# Filling a Greasy Pocket Beside an Open Strand: A Minibinder for NadR

The target is NadR, a transcription repressor from Bacillales. The chosen site poses a mixed chemical problem. The target's L104, L128, P129, L131 and I134 offer a greasy surface that rewards nonpolar side chains. Beside them, the segment from H98 to E107 runs from loop into strand, exposing backbone groups that need hydrogen-bonding partners. Positive charges, including R31, K43 and K122, lie around these features. A binder must satisfy all three kinds of surface at once.

Structures and binding changes alike are computed: they come from a structure prediction model's judgement of each interface, not from measurement.

Target sequence: MDRKELLLALLRRAQGPVKGSELARALGVSRQTLVQDIAFLRKDGYRILSTTRGYLLEEAPPKEHEVIGISHPPERLRRELEILVAHHVEVADVIIEHPVYGTLRAELGIRTPKDVETFMEKWRASHLPLLSEITGGHHYHTLVAEEPEYIEKAIRALEDEGFPVERT

Starting minibinder, 83 residues: MKEELEKLKEELEAEYEKSRTLESALEVGKKFREEVQKNPNLSIELGLLFEPEGDVYFIIEIYEKSEDGEWEPLLKVILKIKQ

Co-folded model of the target and the binder:
Amino acid sequence: MDRKELLLALLRRAQGPVKGSELARALGVSRQTLVQDIAFLRKDGYRILSTTRGYLLEEAPPKEHEVIGISHPPERLRRELEILVAHHVEVADVIIEHPVYGTLRAELGIRTPKDVETFMEKWRASHLPLLSEITGGHHYHTLVAEEPEYIEKAIRALEDEGFPVERT
Amino acid sequence: MKEELEKLKEELEAEYEKSRTLESALEVGKKFREEVQKNPNLSIELGLLFEPEGDVYFIIEIYEKSEDGEWEPLLKVILKIKQ
Repeated sequence: MDRKELLLALLRRAQGPVKGSELARALGVSRQTLVQDIAFLRKDGYRILSTTRGYLLEEAPPKEHEVIGISHPPERLRRELEILVAHHVEVADVIIEHPVYGTLRAELGIRTPKDVETFMEKWRASHLPLLSEITGGHHYHTLVAEEPEYIEKAIRALEDEGFPVERT
Repeated sequence: MKEELEKLKEELEAEYEKSRTLESALEVGKKFREEVQKNPNLSIELGLLFEPEGDVYFIIEIYEKSEDGEWEPLLKVILKIKQ
């Protein structure tokens, strides 16, 4: 069994999220090597969420996906995320198109109000700018939901609160 | 070609370690993109990974097109961002 197969097996057997330090130790690799493996598995189509309590492998039935464009100042970020999760829509990532640096993507995996709270606290503590600030607030999200109507309702709710949404 | 990219990786990582800011990571990504764009058989993806324990990594992934036309991993650069 190669290391990536073992990583998947560890995540499948877990009763919840597993910290990166614990995964690295169990696999006998550096944290940096673990990050490489996680990135590879994500690219290969595995949904590995970076939660506040660790990495979580999600193997669920196929879900609905849609990439949307949106623009807003940083102070509206919490409200955007709250609306989406309240409509049972996961924010899988954030993507920006930068004229100098190109396409940049960050995995988010924000699904619940608790996830929003934790993300906002972690981001504030990092003192890093939001990716969207690099492009003046314009960015994209991959939205994930059990039903396509959840995404439709969430988009309407965003538009009703003055978020201009670009459908792709 | 992999040897040239690995040499570039060593040089840029050494320079990156002097500051370890998001801006310097973006500059590393830009320099790799410039090199990759010279060869149509190469592609590059840039991203951030937020590790659960709070660390943030800037990820550069370079792919090479195989004989079958599929993209295969060629080189990864992982830069821990100073917080």

In the starting model, binder helix 2 carried L22, L26, E27, K30 and R33 against the target's 98–104 segment and P129. Binder strand 1 paired through the backbones of L46 and L48 with the target's R105. This design was the first incumbent.

## Helix 2 at the tyrosine loop

The first mutant carried E27Y, on binder helix 2, and was predicted to destabilize the complex. E27 had hydrogen-bonded to the target's Y101; Y27 made only slight contact with it. A bulky, uncharged ring may suit this spot less well than a smaller acid. The incumbent stayed.

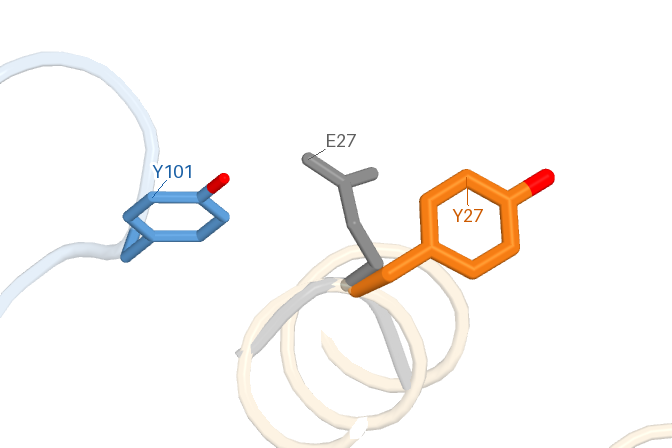
Close-up of E27Y beside the target's Y101, with the old side chain gray, the new one orange and the target blue; the old binder is laid onto the new pose. Dashes in these pictures mark polar contacts in a single prediction; the description keeps to bonds found in a majority of the models.

## Strand 1 and the loop that follows

The next mutant combined L48E and E51D, both on binder strand 1, and was predicted to destabilize the complex strongly. L48 had packed on the target's L131 while its backbone paired with R105; E51 had only brushed K122. The model could not place the mutant confidently, so its new contacts cannot be read. A charge facing L131 is a likely problem, though the pair was not separated. The incumbent was kept.

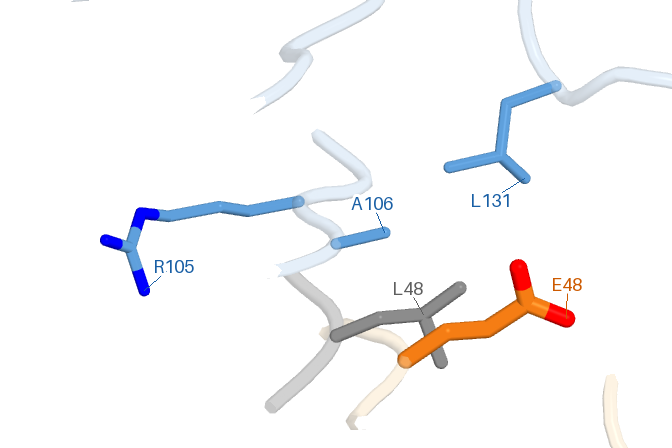
Close-up of L48E with the target's R105, A106 and L131.

F50Q and E53I followed, at the end of strand 1 and in the adjoining loop. Together they were predicted to be strongly destabilizing, and the incumbent remained. F50 had packed on the target's W123, whereas E53 had no lasting contact. No reliable placement emerged for the mutant. Replacing an aromatic ring with a polar side chain plausibly hurt, but E53I may have contributed.

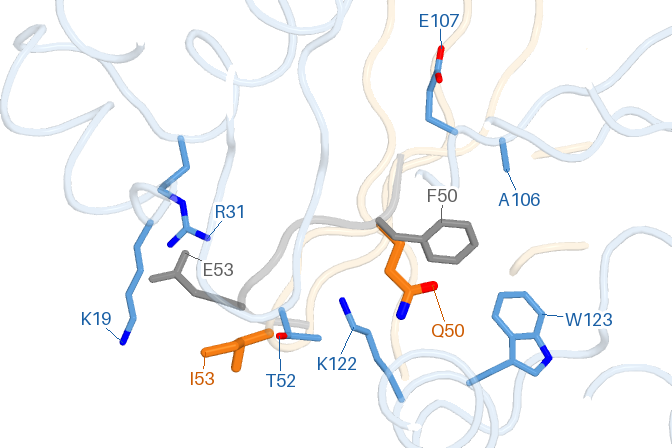
Close-up of F50Q and E53I, laid onto the earlier pose, with the target's K19, R31, T52, A106, E107, K122 and W123.

## Helix 2 and strand 1 in combination

R33Y on helix 2 was paired with E53N in the loop. This mutant, too, was predicted to destabilize the complex strongly, leaving the incumbent in place. R33 had hydrogen-bonded to the backbone of the target's Y101, and E53 had touched nothing steadily. With no trustworthy pose, the contacts do not show which substitution was responsible.

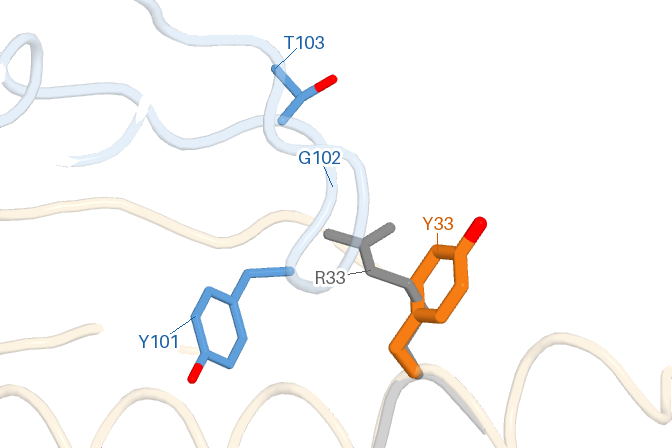
Close-up of R33Y, laid onto the earlier pose, with the target's Y101, G102 and T103.

R33Y returned with L46Q, on strand 1, and the predicted stability of the complex hardly changed. Y33 packed on the target's V100, Y101 and G102. Q46 kept L46's packing on L104 and backbone pairing with R105, and its side chain added a hydrogen bond to the backbone of Y101. Elsewhere, L26 gained packing on I134, but E27 lost its hydrogen bond to Y101. These gains and losses may have offset one another. The mutant was not carried forward.

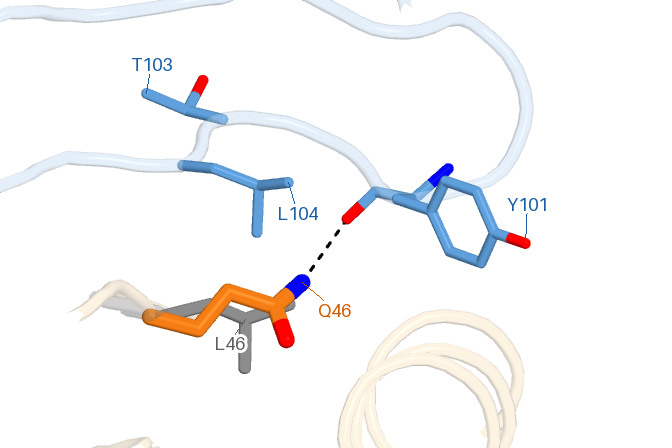
Close-up of L46Q with the target's Y101, T103 and L104.

L26R and E27K, neighbors on helix 2, were predicted to destabilize the complex strongly. L26 had packed on the target's Y101 and L104, beside E27's hydrogen bond to Y101. The model found no dependable arrangement for the mutant. Placing a positive charge against a largely nonpolar contact probably cost binding, although E27K also reversed a charge. The incumbent stood.

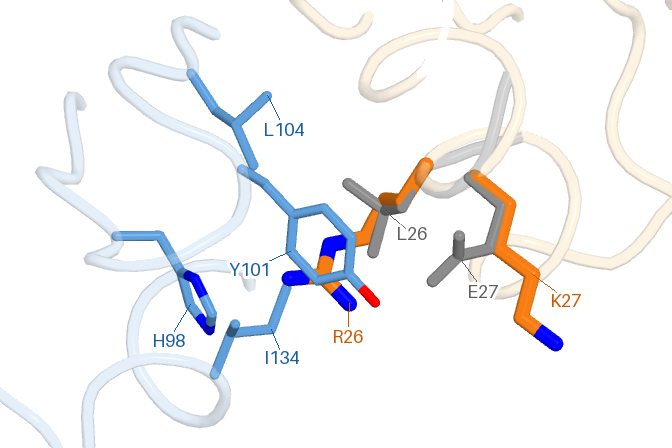
Close-up of L26R and E27K, laid onto the earlier pose, with the target's H98, Y101, L104 and I134.

E45P and L48F changed two strand 1 positions, with a large predicted destabilization. E45 had lacked a steady partner; L48 had joined backbone pairing with R105 to packing on L131. The new pose was too uncertain to interpret. Proline cannot donate a backbone hydrogen bond and often disrupts strands, so it is a suspect, but phenylalanine's extra size is another. The incumbent was retained.

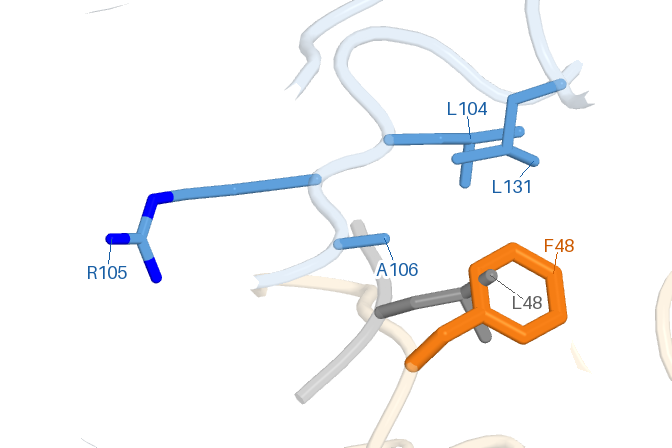
Close-up of L48F with the target's L104, R105, A106 and L131.

R33F and E53D, on helix 2 and in the loop, were also predicted to destabilize the complex strongly. The arginine's hydrogen bond to the backbone of Y101 was at stake, while E53 had no lasting contact to lose. Again the model settled on no clear pose. Since both positions changed, the loss cannot be assigned to either. The incumbent did not change.

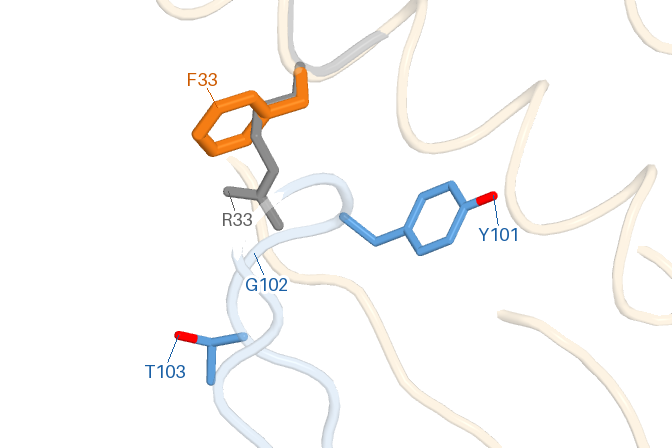
Close-up of R33F, laid onto the earlier pose, with the target's Y101, G102 and T103.

L48V with E51V, both on strand 1, was predicted to destabilize the complex, though less severely than the earlier L48 mutants. L48's contacts with R105 and L131, and E51's light touch on K122, could not be traced into a confident new pose. Valine is nonpolar but smaller than leucine, so it may fill the space by L131 less well; losing the acid at 51 is an equally open explanation. The incumbent held.

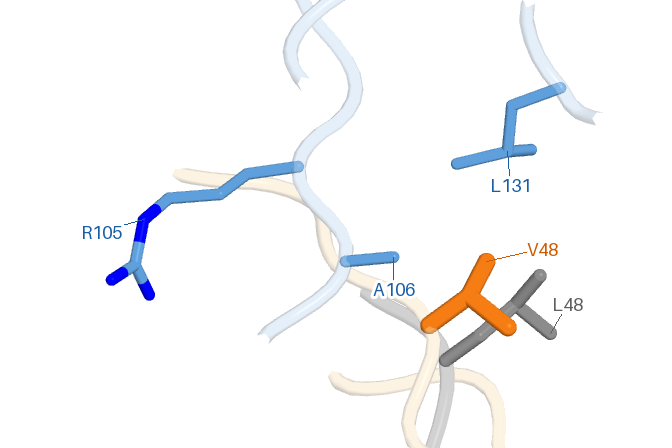
Close-up of L48V with the target's R105, A106 and L131.

## The greasy patch and the strand edge

L22Q on helix 2 and Y63F on strand 2 were predicted to destabilize the complex. L22 had packed on the target's P129; Q22 made only glancing contact with L128, P129 and I134. Residue 63 had no steady target contact before or after. A polar side chain probably suits this greasy patch poorly, though Y63F was not tested apart. The incumbent remained.

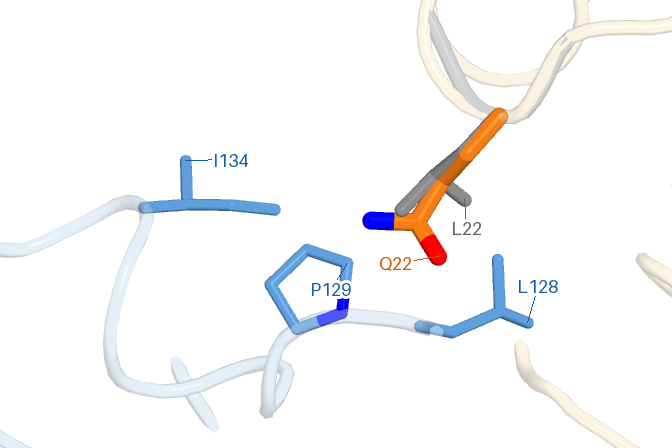
Close-up of L22Q with the target's L128, P129 and I134; the old binder is laid onto the new pose.

L22F was then joined with L46Q, and this mutant was predicted to stabilize the complex. F22 packed on both P129 and L131 of the target, where L22 had reached only P129. Q46 kept packing on L104 and pairing with R105, while its side chain hydrogen-bonded to the backbones of Y101 and T103. R33 switched its hydrogen bond from the backbone of Y101 to that of V100. The larger nonpolar ring may have helped, but credit must be shared with L46Q. This mutant became the incumbent.

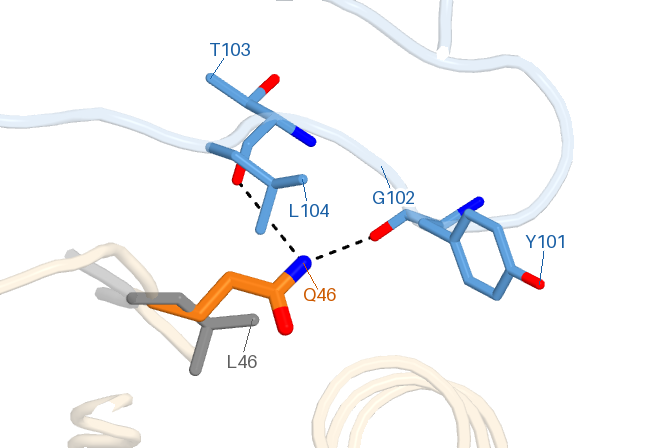
Close-up of L46Q with the target's Y101, G102, T103 and L104.

## Helix 2 revisited

R33Y and E34Q, both on helix 2, were added to the new incumbent and predicted to stabilize the complex further. R33 had hydrogen-bonded to the backbone of V100 and packed on Y101 and G102; Y33 packed on all three. Residue 34 had no steady contact either way. E27's bond to Y101 and Q46's bond to T103 disappeared. An aromatic ring may suit this surface here, but E34Q's share is unknown. The mutant became the incumbent.

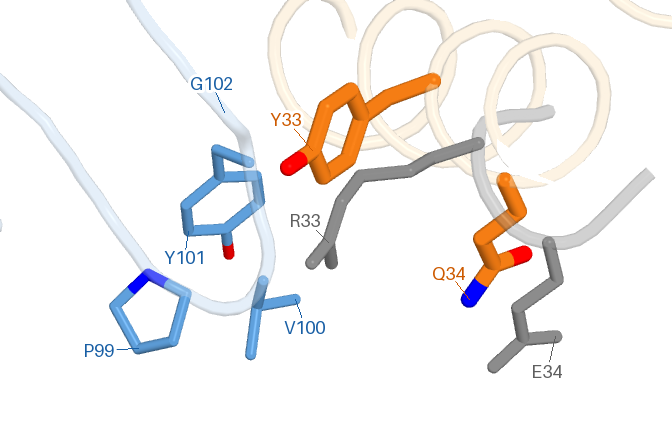
Close-up of R33Y and E34Q with the target's P99, V100, Y101 and G102.

## The charged corner and the middle of strand 1

E51W and P52T, at the end of strand 1 and in its loop, were predicted to destabilize the complex. In the incumbent, E51 formed a salt bridge with the target's R31, while P52 packed on G54 and Y55 and its backbone hydrogen-bonded to K122. Neither new residue kept a steady target contact, and the whole pose shifted. Losing a negative charge near R31 is a reasonable partial explanation. The incumbent was unchanged.

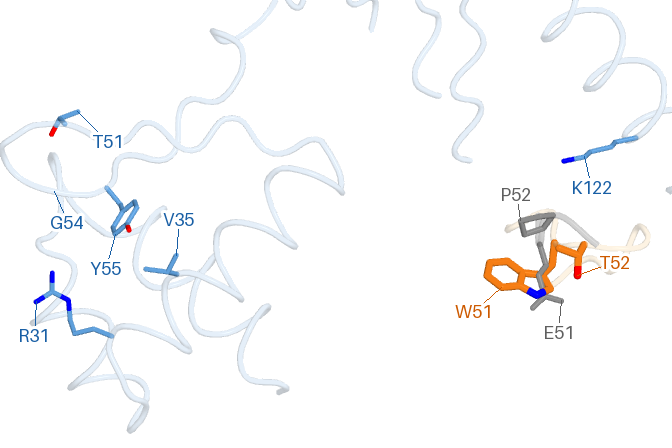
Close-up of E51W and P52T with the target's R31, V35, T51, G54, Y55 and K122.

G47N, a single substitution on strand 1, was predicted to stabilize the complex. Both residues only grazed the target's R105. Elsewhere, F50 gained packing on L128, while F22 lost L131. The gain belongs to G47N, but these contacts do not clearly explain it. This mutant became the incumbent.

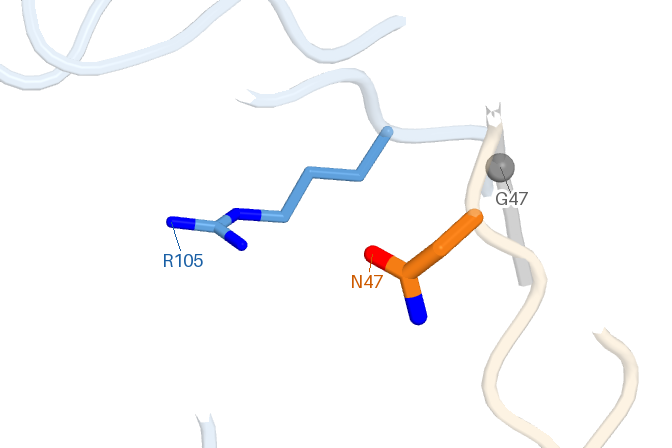
Close-up of G47N with the target's R105.

## Helix 2 and the loop, once more

E27D and K30G, on helix 2, left predicted stability about the same. D27, like E27, only skimmed Y101. K30 had packed on V100 and Y101; G30 scarcely met them. New contacts may have compensated: F22 packed on L131, and Q34 hydrogen-bonded to the backbones of P99 and V100. The incumbent stayed.

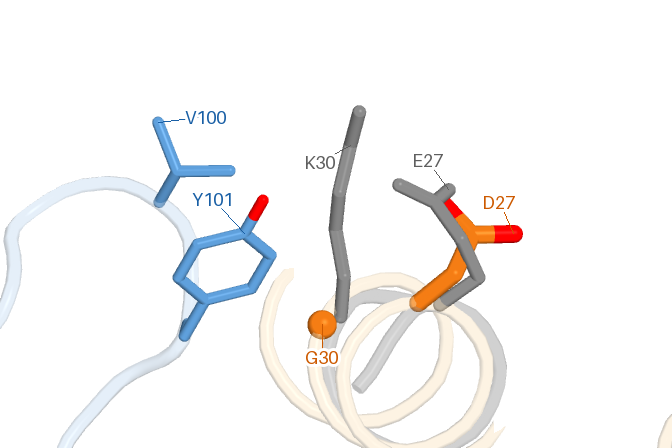
Close-up of K30G and E27D with the target's V100 and Y101.

E23Q with K30G, again on helix 2, brought little predicted change. G30 lost the lysine's packing as before, but Q23 gained a hydrogen bond to Y101, and Q34 one to the backbone of V100. Those polar contacts may have balanced the loss. The incumbent was not replaced.

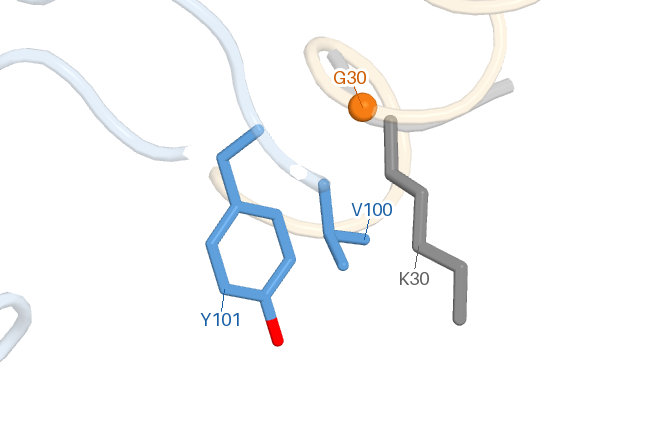
Close-up of K30G with the target's V100 and Y101.

P52D in the loop and Q83S at the binder's end were also predicted to be nearly neutral. P52 had packed on S50, G54 and Y55. D52 kept only G54, but added a salt bridge with R31 and a hydrogen bond to the backbone of G20. S83 lost Q83's faint touch on S126. Charge pairing may have paid for the lost packing. The incumbent remained.

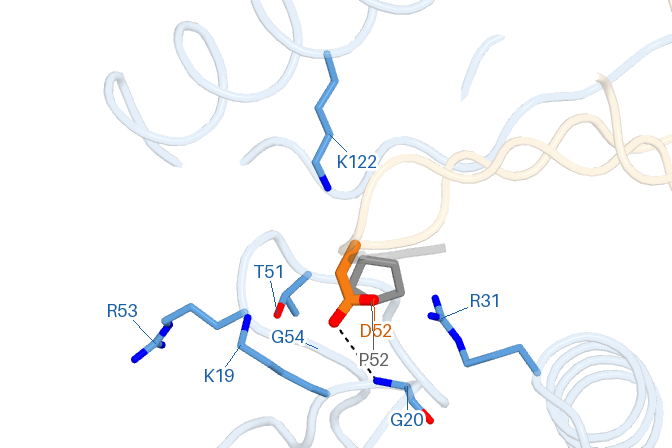
Close-up of P52D with the target's K19, G20, R31, T51, R53, G54 and K122.

The best design was therefore the G47N mutant, which also carried L22F, R33Y, E34Q and L46Q. It was predicted to stabilize the complex strongly relative to the start, with a confidently modelled interface.

Final minibinder: MKEELEKLKEELEAEYEKSRTFESALEVGKKFYQEVQKNPNLSIEQNLLFEPEGDVYFIIEIYEKSEDGEWEPLLKVILKIKQ

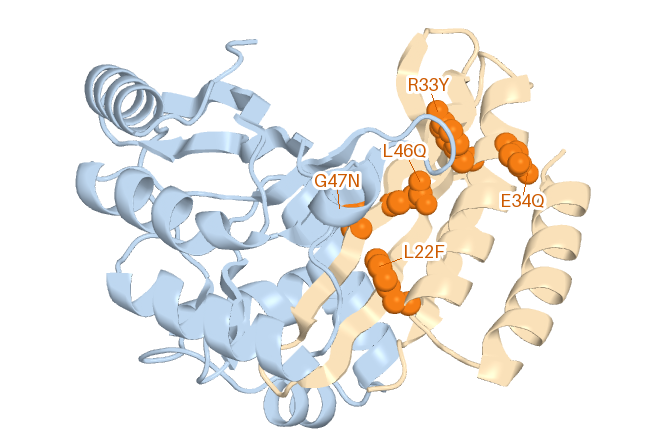
The whole final complex, target pale blue and binder pale orange, with side chains that differ from the start as orange spheres.

## What this target wants from a binder

The predictions favor nonpolar side chains on helix 2 facing the greasy patch. F22 covered L128, P129 and I134 in the final model, and L26 packed on Y101 and I134. Glutamine at 22 and arginine at 26 appeared only in losing pairs, so polarity or charge there is best avoided, with some doubt about each partner's share.

Against V100, Y101 and G102, tyrosine at 33 was favored in the final setting, but its outcome varied with its companions. An acid at 27 looks safer than tyrosine, which lost on its own. K30 seems replaceable when other contacts can compensate.

On strand 1, the predictions favor Q46, which joined packing on L104 to a hydrogen bond with the backbone of Y101, and N47, whose benefit remains unexplained. Leucine is the safest choice at 48: glutamate, phenylalanine and valine all lost, though always alongside another substitution. F50 is likewise worth keeping, since its only replacement, a polar one, lost in a pair. Proline at 45 is a risk.

Near R31, negative charge is favored. E51 and E53 both formed salt bridges with it in the final model, and every mutant that changed either one lost, again always in combination. P52 has more freedom: aspartate was nearly neutral there, whereas threonine lost alongside E51W. The broad recipe is a greasy, partly aromatic helix face, a strand that pairs with R105, and acids held near R31.